# A nanobody against clostridial holo-[acyl-carrier-protein] synthase

The starting design is a 125-residue nanobody that lays all three CDR loops against holo-[acyl-carrier-protein] synthase from Clostridia. Residues are numbered sequentially along each chain, not by an antibody scheme.

Target sequence: MIIGIGTDLVEVDRMEKAASRKNFMESYFTARERELFGRRNWKIQTIAGNFAVKEAVSKALGTGIGNVRLVDVEVLRDSLGKPVVHLHGYAKSHAQALGVDRIHASISHTGQQAMAFVVAEGGGM

Starting nanobody: QVQLVESGGGLVQAGGSLRLACIASGRTSSLRYTAWFRQAPGKEREFVAAINLKYGPTYYGESVKGRFTISRDNAKNTVYLQMNRLKPEDTAVYFCAARRRYDGGLAAPESYDFWGQGTQVTVSS

Backbone model:
């Protein structure tokens, strides 16, 4: 059962500007995400894609950004390069309360933008 | 057309410091990143550091993180690399590179359109 869907579009220039703020990377990305970015040669589209997934997950859970900390939506890659979402903190407990048992994410990007599409799935117990 | 000229290389004892400068001339107003790469004999070019010229975020290779600092002076079209606690392993030709685009990996040499001729840094024990 689909519990929620979310989409988000992130401009790469906006991401570069945000990265100039003190502690931006640590405030929004986990250590494992930052390691991922380094392994991808600091490709800006990867950073923007992860950020777009975080925002899309917040929308899919119906909370908006203010209630879910984006650092608690951890976005990694599996061996095939597909996005894998790990929830922590309030994001995790809220998703459990909604009956979410899987989150699917897809990322697309151009040279100037990254887009995420997220489906929160559950209720098959 | 952009020309890049490195300066500040030389011979230094291990533990010492050097400051490299990369001066850009020509049509520089749309450059987005300047980076330093280095190449030791028989090795591939290695990413050292990059800086976003518009907003200021900086990125470092693991082997230099904490020892080297990249900075900019946009009024002089100059990017600096402050190299502290130098080791014999830092011996290389250091190249500055610049690009207009912000897509692609910052640590990938092929993503840079303009290159300097290089300056030799030699660290003796």
């Amino acid at each position: 059962m689909i519990i929620g869907i979310g989409t988000d579009l992130v401009e790469v220039d906006r991401m570069e500007k945000a990265a100039s703020r003190k502690n931006f990377m640590e405030s929004y990305f986990t250590a494992r995400e930052r390691e991922l970015f380094g392994r991808r040669n600091w490709k800006i589209q990867t950073i923007a894609g992860n950020f777009a997934v975080k925002e899309a997950v917040s929308k899919a859970l119906g909370t908006g950004i203010g209630n879910v900390r984006l650092v608690d939506v951890e976005v990694l890659r599996d061996s095939l390069g597909k996005p894998v979402v790990h929830l922590h903190g309030y994001a995790k407990s809220h998703a459990q309360a909604l009956g979410v048992d899987r989150i699917h994410a897809s990322i697309s990007h151009t040279g100037q933008q990254a887009m995420a599409f997220v489906v929160a799935e559950g209720g098959g117990m | 057309q952009v020309q890049l000229v490195e300066s500040g290389g030389g011979l230094v004892q291990a533990g010492g410091s050097l400051r490299l400068a990369c001066i850009a001339s020509g049509r520089t107003s749309s450059l987005r990143y300047t980076a330093w790469f280095r190449q030791a004999p028989g090795k591939e070019r290695e990413f050292v550091a990059a800086i976003n010229l518009k907003y200021g975020p900086t990125y470092y290779g693991e082997s230099v993180k904490g020892r080297f600092t990249i900075s900019r002076d946009n009024a002089k079209n100059t990017v600096y690399l402050q190299m502290n606690r130098l080791k014999p392993e830092d011996t290389a030709v250091y190249f500055c590179a610049a690009r207009r685009r912000y897509d692609g990996g910052l640590a990938a040499p092929e993503s840079y359109d303009f290159w300097g001729q290089g300056t030799q840094v030699t660290v003796s024990s």

CDR1 and CDR2 face a target helix bearing the acidic D13 and E16. The binder's R32 forms salt bridges with both, its Y33 hydrogen-bonds to E16, and its Y55 to D13. CDR3 reaches the same helix with Y102 and also runs along the target's N41–W42 loop.

All structures and outcomes here are computed, and none has been checked by experiment. Each candidate is built on, and compared with, the best design so far, called the template.

## The CDR3 loop and the acidic helix

What happens when CDR3 takes D to Y at position 103 and L to N at position 106? The pair is predicted to destabilize the complex severely. In the template, D103 rests on the target's G111, while L106 lies against W42 and shares a backbone hydrogen bond with N41. The candidate has no reliable pose, so added bulk at 103 and lost hydrophobic surface at 106 are both only suspects.

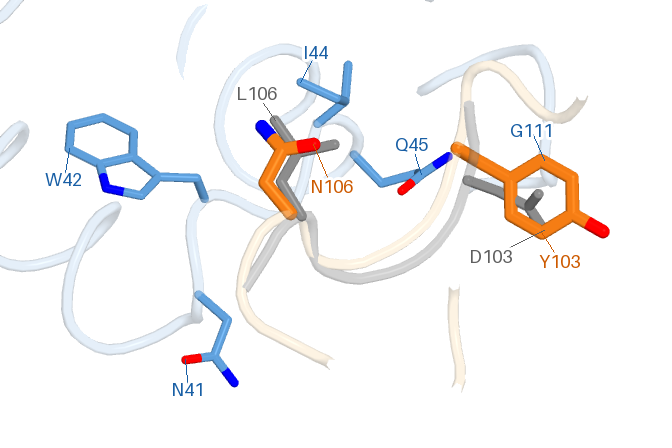
Mutations D to Y at 103 and L to N at 106, laid onto the template's pose near target N41, W42 and G111, with old side chains gray, new ones orange and target residues blue. Each close-up shows one of several predicted models, with close polar atoms joined by dashes; the text follows the consensus of the predictions, so the two can differ.

How does CDR2 respond to Y to N at position 55 and P to S at position 57? The modelled interface deteriorates, and the placement becomes uncertain. Y55 covers the target's D13, E16 and K17, and P57 sits on A19 and S20. Two small polar residues probably cover this helix less well than two rings do.

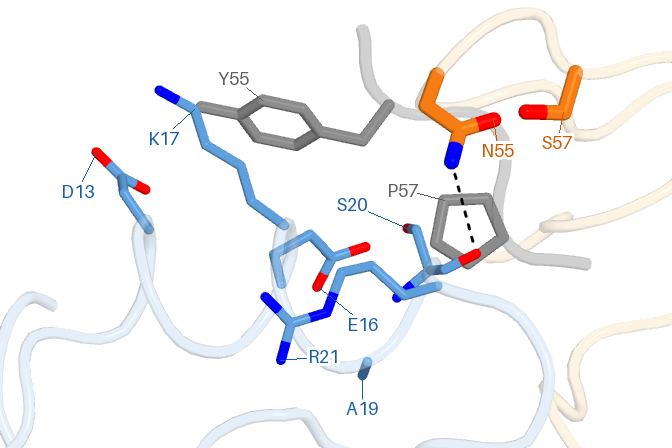
Y to N at 55 and P to S at 57, with target D13, E16, K17, A19 and S20.

Suppose we combine R to Y at position 32, Y to R at position 33 and Y to F at position 55? This is predicted to be very harmful, with no dependable pose. Each mutation replaces a group that bonds to the target's D13 or E16. The binder's overall charge stays the same, which suggests that the location of each polar group matters, though the three effects cannot be separated.

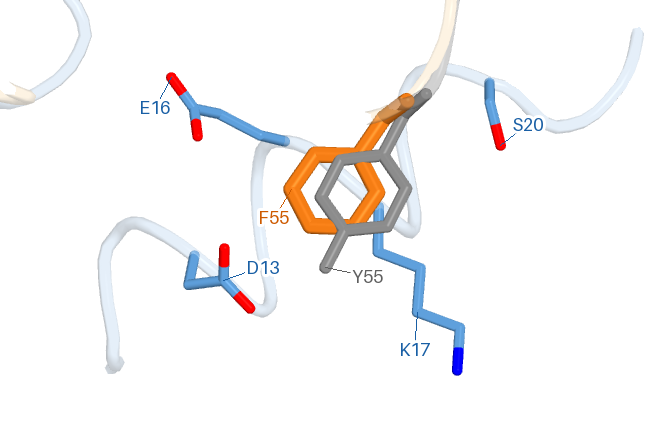
Y to F at 55, overlaid on the template's pose beside target D13, E16, K17 and S20.

What about G to Y at position 104, in CDR3? The modelled interface deteriorates sharply. G104 only grazes the target's K43, I44 and Q45, and the tyrosine version finds no settled position. A large ring may simply not fit there.

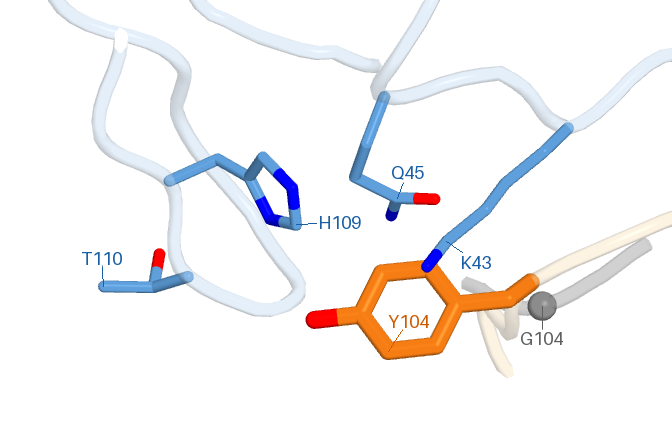
G to Y at 104, placed on the template's pose near target K43, Q45, H109 and T110.

What does R to Q at position 32 do by itself? It is predicted to destabilize the complex greatly, leaving no trustworthy pose. Glutamine can hydrogen-bond, but it cannot reproduce arginine's salt bridges with the target's D13 and E16. The starting design thus appears to depend on positive charge here.

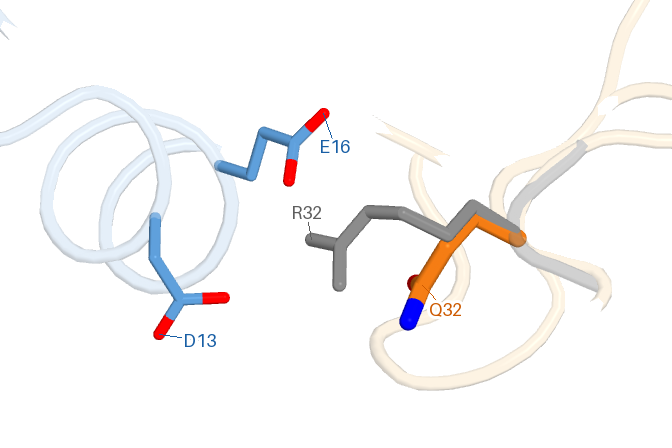
R to Q at 32, shown on the template's pose with target D13 and E16.

## Position 32, CDR3 and the tyrosines along the helix

Now take R to K at position 32, R to I at position 99 and D to S at position 103: what follows? Together they are predicted to stabilize the complex, and this candidate becomes the template. K32 keeps a salt bridge to the target's E16, though not to D13. Position 99 has no steady target contact before or after, S103 gives up the contact with G111, and the binder's Y102 gains one with I44. Lysine preserves the charge that glutamine lacks, but the gain cannot be assigned to any one mutation.

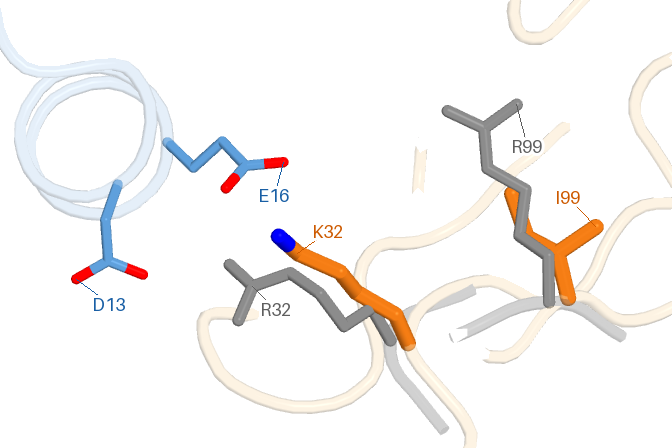
R to K at 32 and R to I at 99, with target D13 and E16.

Where do Y to K at position 55 and L to H at position 106 lead? They are predicted to be highly harmful, and the model cannot place the binder with confidence. Lysine might seem suited to the target's D13, but it removes a broad ring and could be repelled by K17. Histidine puts a polar ring where L106 now meets the target's hydrophobic I44. Either could be responsible.

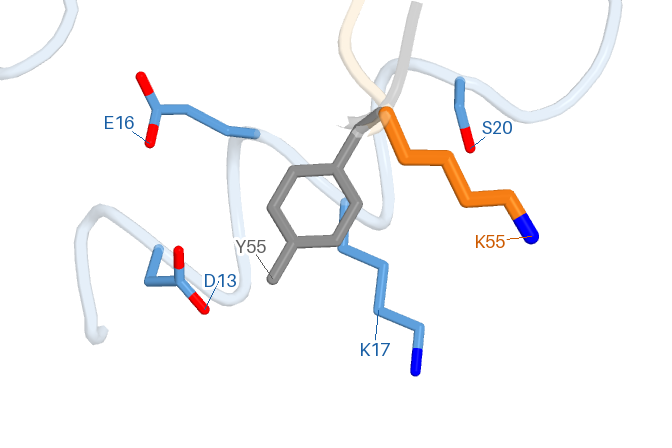
Y to K at 55, superimposed on the template's pose beside target D13, E16, K17 and S20.

And G to N at position 104? The modelled interface improves, so the mutation is carried forward. Like the glycine before it, N104 merely brushes the target's K43. The gains lie elsewhere: the binder's P57 reaches E16, and two framework residues engage W42, F47 by packing and Y60 through a backbone hydrogen bond. Asparagine is smaller than tyrosine and may adjust how the loop sits, but its own contacts do not explain the result.

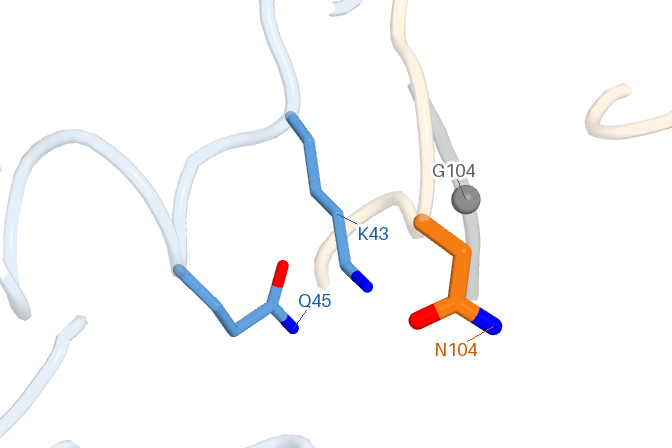
G to N at 104, next to target K43 and Q45.

How does the new template fare with Y to M at position 33 and Y to K at position 55? The modelled interface deteriorates badly, and no convincing pose emerges. Methionine has no hydroxyl to replace the hydrogen bond from Y33 to the target's E16, and lysine again takes the ring away from position 55. Losing both tyrosines probably costs the helix polar partners and cover at once.

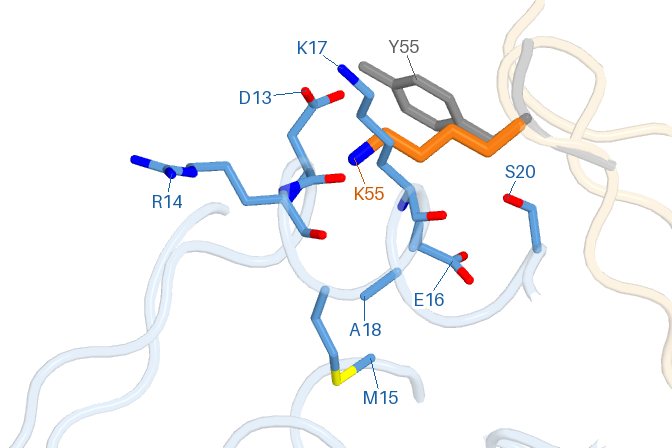
Y to K at 55, laid onto the template's pose along the target stretch that includes D13, E16, K17 and S20.

## CDR3 and the N41–I44 segment

What would you expect from Y to R at position 102? It is predicted to destabilize the complex strongly. Y102 lies on the target's V12, D13 and E16 and hydrogen-bonds to D13. R102 instead forms a salt bridge with E16, bonds to the backbone of W42 and leans on K43 and I44. That sounds attractive, but the binder's F47 loses its packing on W42, L106 its backbone bond to W42, and Y59 its contact with I44. The arginine seems to win its contacts by disturbing its neighbours.

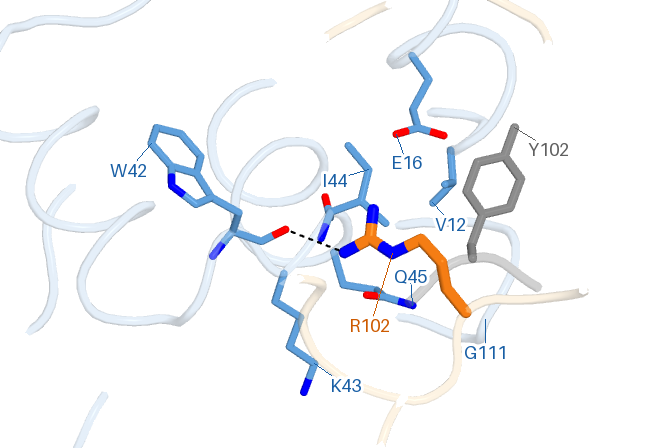
Y to R at 102, among target V12, E16, W42, K43 and I44.

What comes of A to L at position 108 with D to A at position 113? The pair is predicted to be helpful, and both mutations enter the template. A108 hardly reaches the target's N41, whereas the longer leucine packs against it. Position 113 has no steady contact either way, and the binder's Y102 lets go of D13. The extra packing is a plausible cause, although removing the charge at 113 could also contribute.

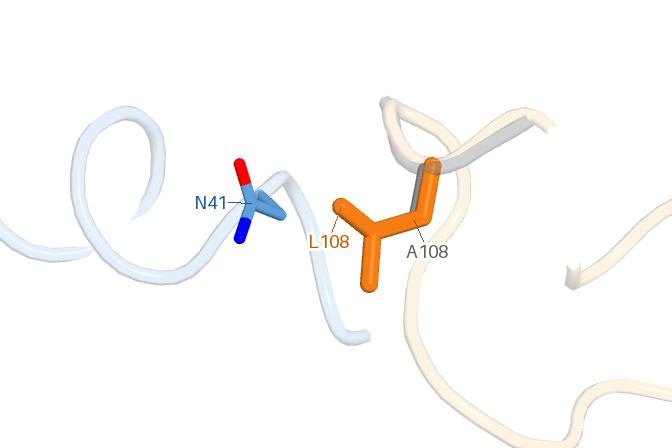
A to L at 108, beside target N41.

What if we pair P to N at position 57 with G to T at position 105? The combination is predicted to be harmful. P57 rests on the target's E16, A19 and S20, while N57 hydrogen-bonds to the backbone of E16 and A19 and still touches S20. T105 packs on N41 and K43, which glycine only skims, and the binder's N104 gains packing and a backbone bond with I44. However, Y102 comes away from V12 and I44. The new contacts apparently do not repay the lost hydrophobic packing.

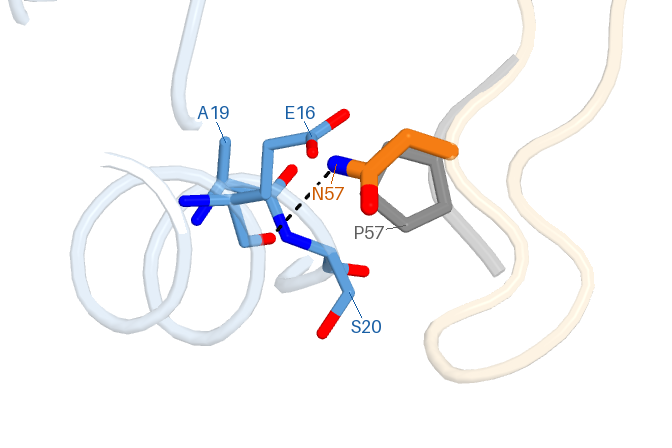
P to N at 57, against target E16, A19 and S20.

## The CDR2 face and its neighbours

What is the effect of Y to N at position 55, this time alone? The modelled interface deteriorates drastically, with no reliable pose. In this template Y55 no longer hydrogen-bonds to the target's D13, but it still lies across D13, E16 and K17. Its value therefore seems to lie in the broad surface of the ring, which asparagine cannot supply.

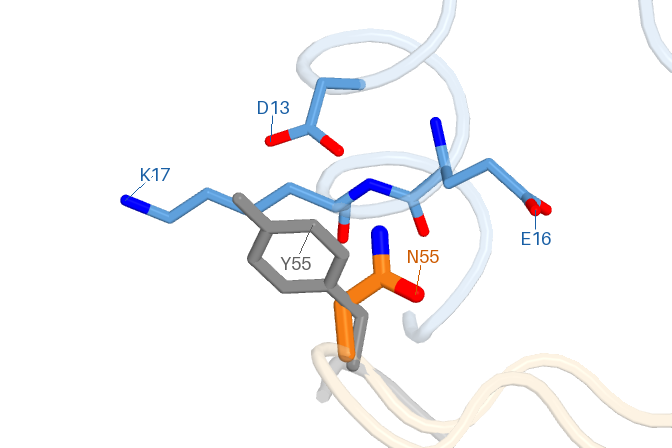
Y to N at 55, overlaid on the template's pose with target D13, E16 and K17.

How about K to R at position 32 together with P to E at position 57? This is predicted to be very harmful, and the binder's position is left unresolved. By now K32 makes only a glancing contact with the target's D13, and arginine is accommodated in the starting design. Suspicion falls more on glutamate, which brings a negative charge to where P57 meets the target's E16, but neither mutation is tested alone.

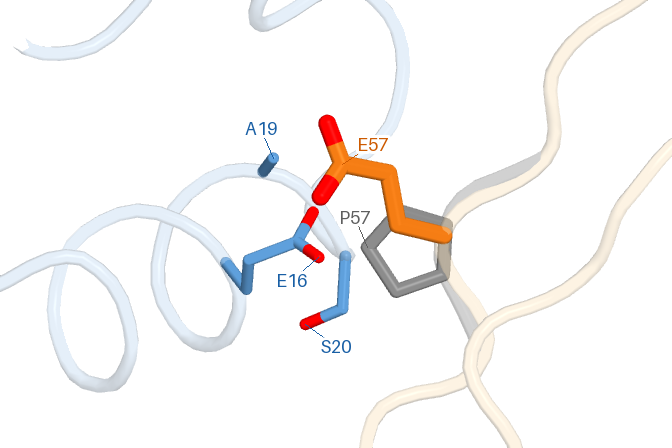
P to E at 57, placed on the template's pose near target E16, A19 and S20.

What does G to Y at position 105 bring? It is predicted to destabilize the complex heavily, and no clear pose remains. G105 lightly touches the target's N41, W42 and K43, right beside the backbone bonds made by L106 and A107. With the threonine candidate in mind, we can infer that this spot favors a minimal side chain or glycine's backbone freedom.

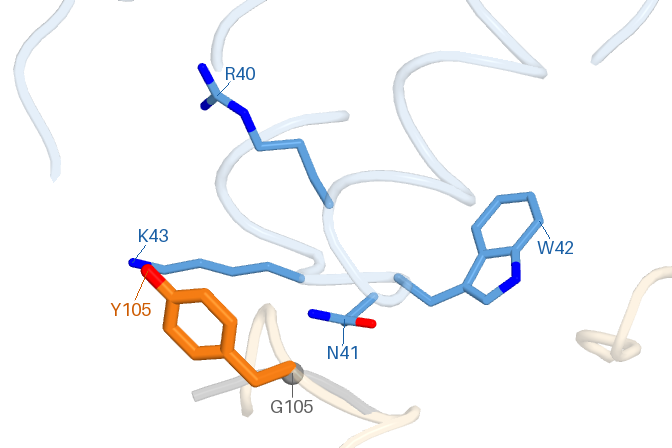
G to Y at 105, shown on the template's pose beside target R40, N41, W42 and K43.

And what of Y to N at position 33, N to L at position 52 and Y to H at position 59? The modelled interface deteriorates severely, without a credible pose. In the template all three residues hydrogen-bond to the target's E16, and Y59 also packs on W42 and I44. Leucine's side chain cannot donate such a bond, and the two shorter replacements may not reach, so the network around E16 probably comes apart.

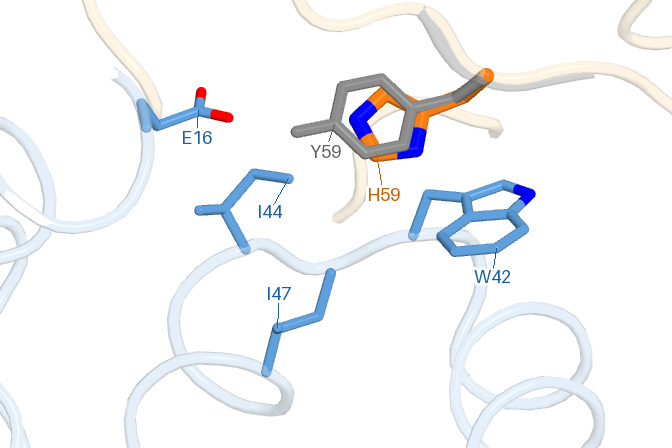
Y to H at 59, superimposed on the template's pose with target E16, W42, I44 and I47.

## The whole interface

The best design is the template carrying K32, I99, S103, N104, L108 and A113. Its interface is modelled with confidence and is predicted to be far better than the starting one.

Final nanobody: QVQLVESGGGLVQAGGSLRLACIASGRTSSLKYTAWFRQAPGKEREFVAAINLKYGPTYYGESVKGRFTISRDNAKNTVYLQMNRLKPEDTAVYFCAAIRRYSNGLALPESYAFWGQGTQVTVSS

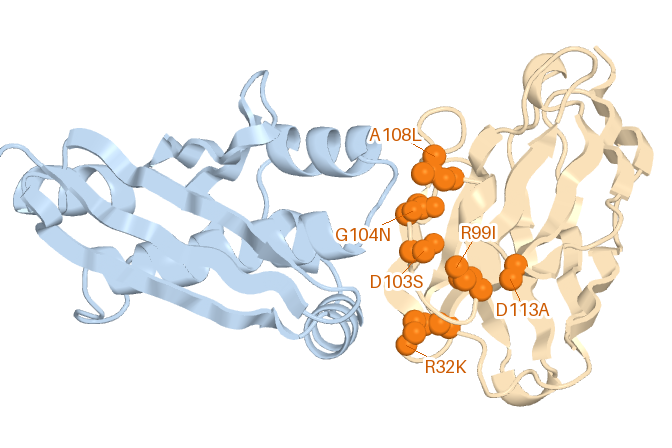
The final complex, with the target pale blue, the binder pale orange and side chains that differ from the start as orange spheres.

So what does this target want? The predictions favor a binder that surrounds the target's E16 with hydrogen-bond donors, here Y33, N52 and Y59, and covers its helix with the rings of Y55 and P57. Positive charge at binder position 32 appears important in the starting design, though the final lysine makes little direct contact.

Around the target's N41–I44 segment, they favor aromatic and aliphatic packing: the binder's F47 and Y59 on W42, Y102 on V12 and I44, L106 on I44, and L108 on N41. Backbone hydrogen bonds from Y60, L106 and A107 to W42 or N41 complete that side, with asparagine preferred at 104 and glycine at 105.

They weigh against large rings at 104 or 105, a small polar residue at 55 and, less certainly, an acid at 57. Above all, they discourage gaining new polar contacts at the expense of established packing on V12, W42 and I44.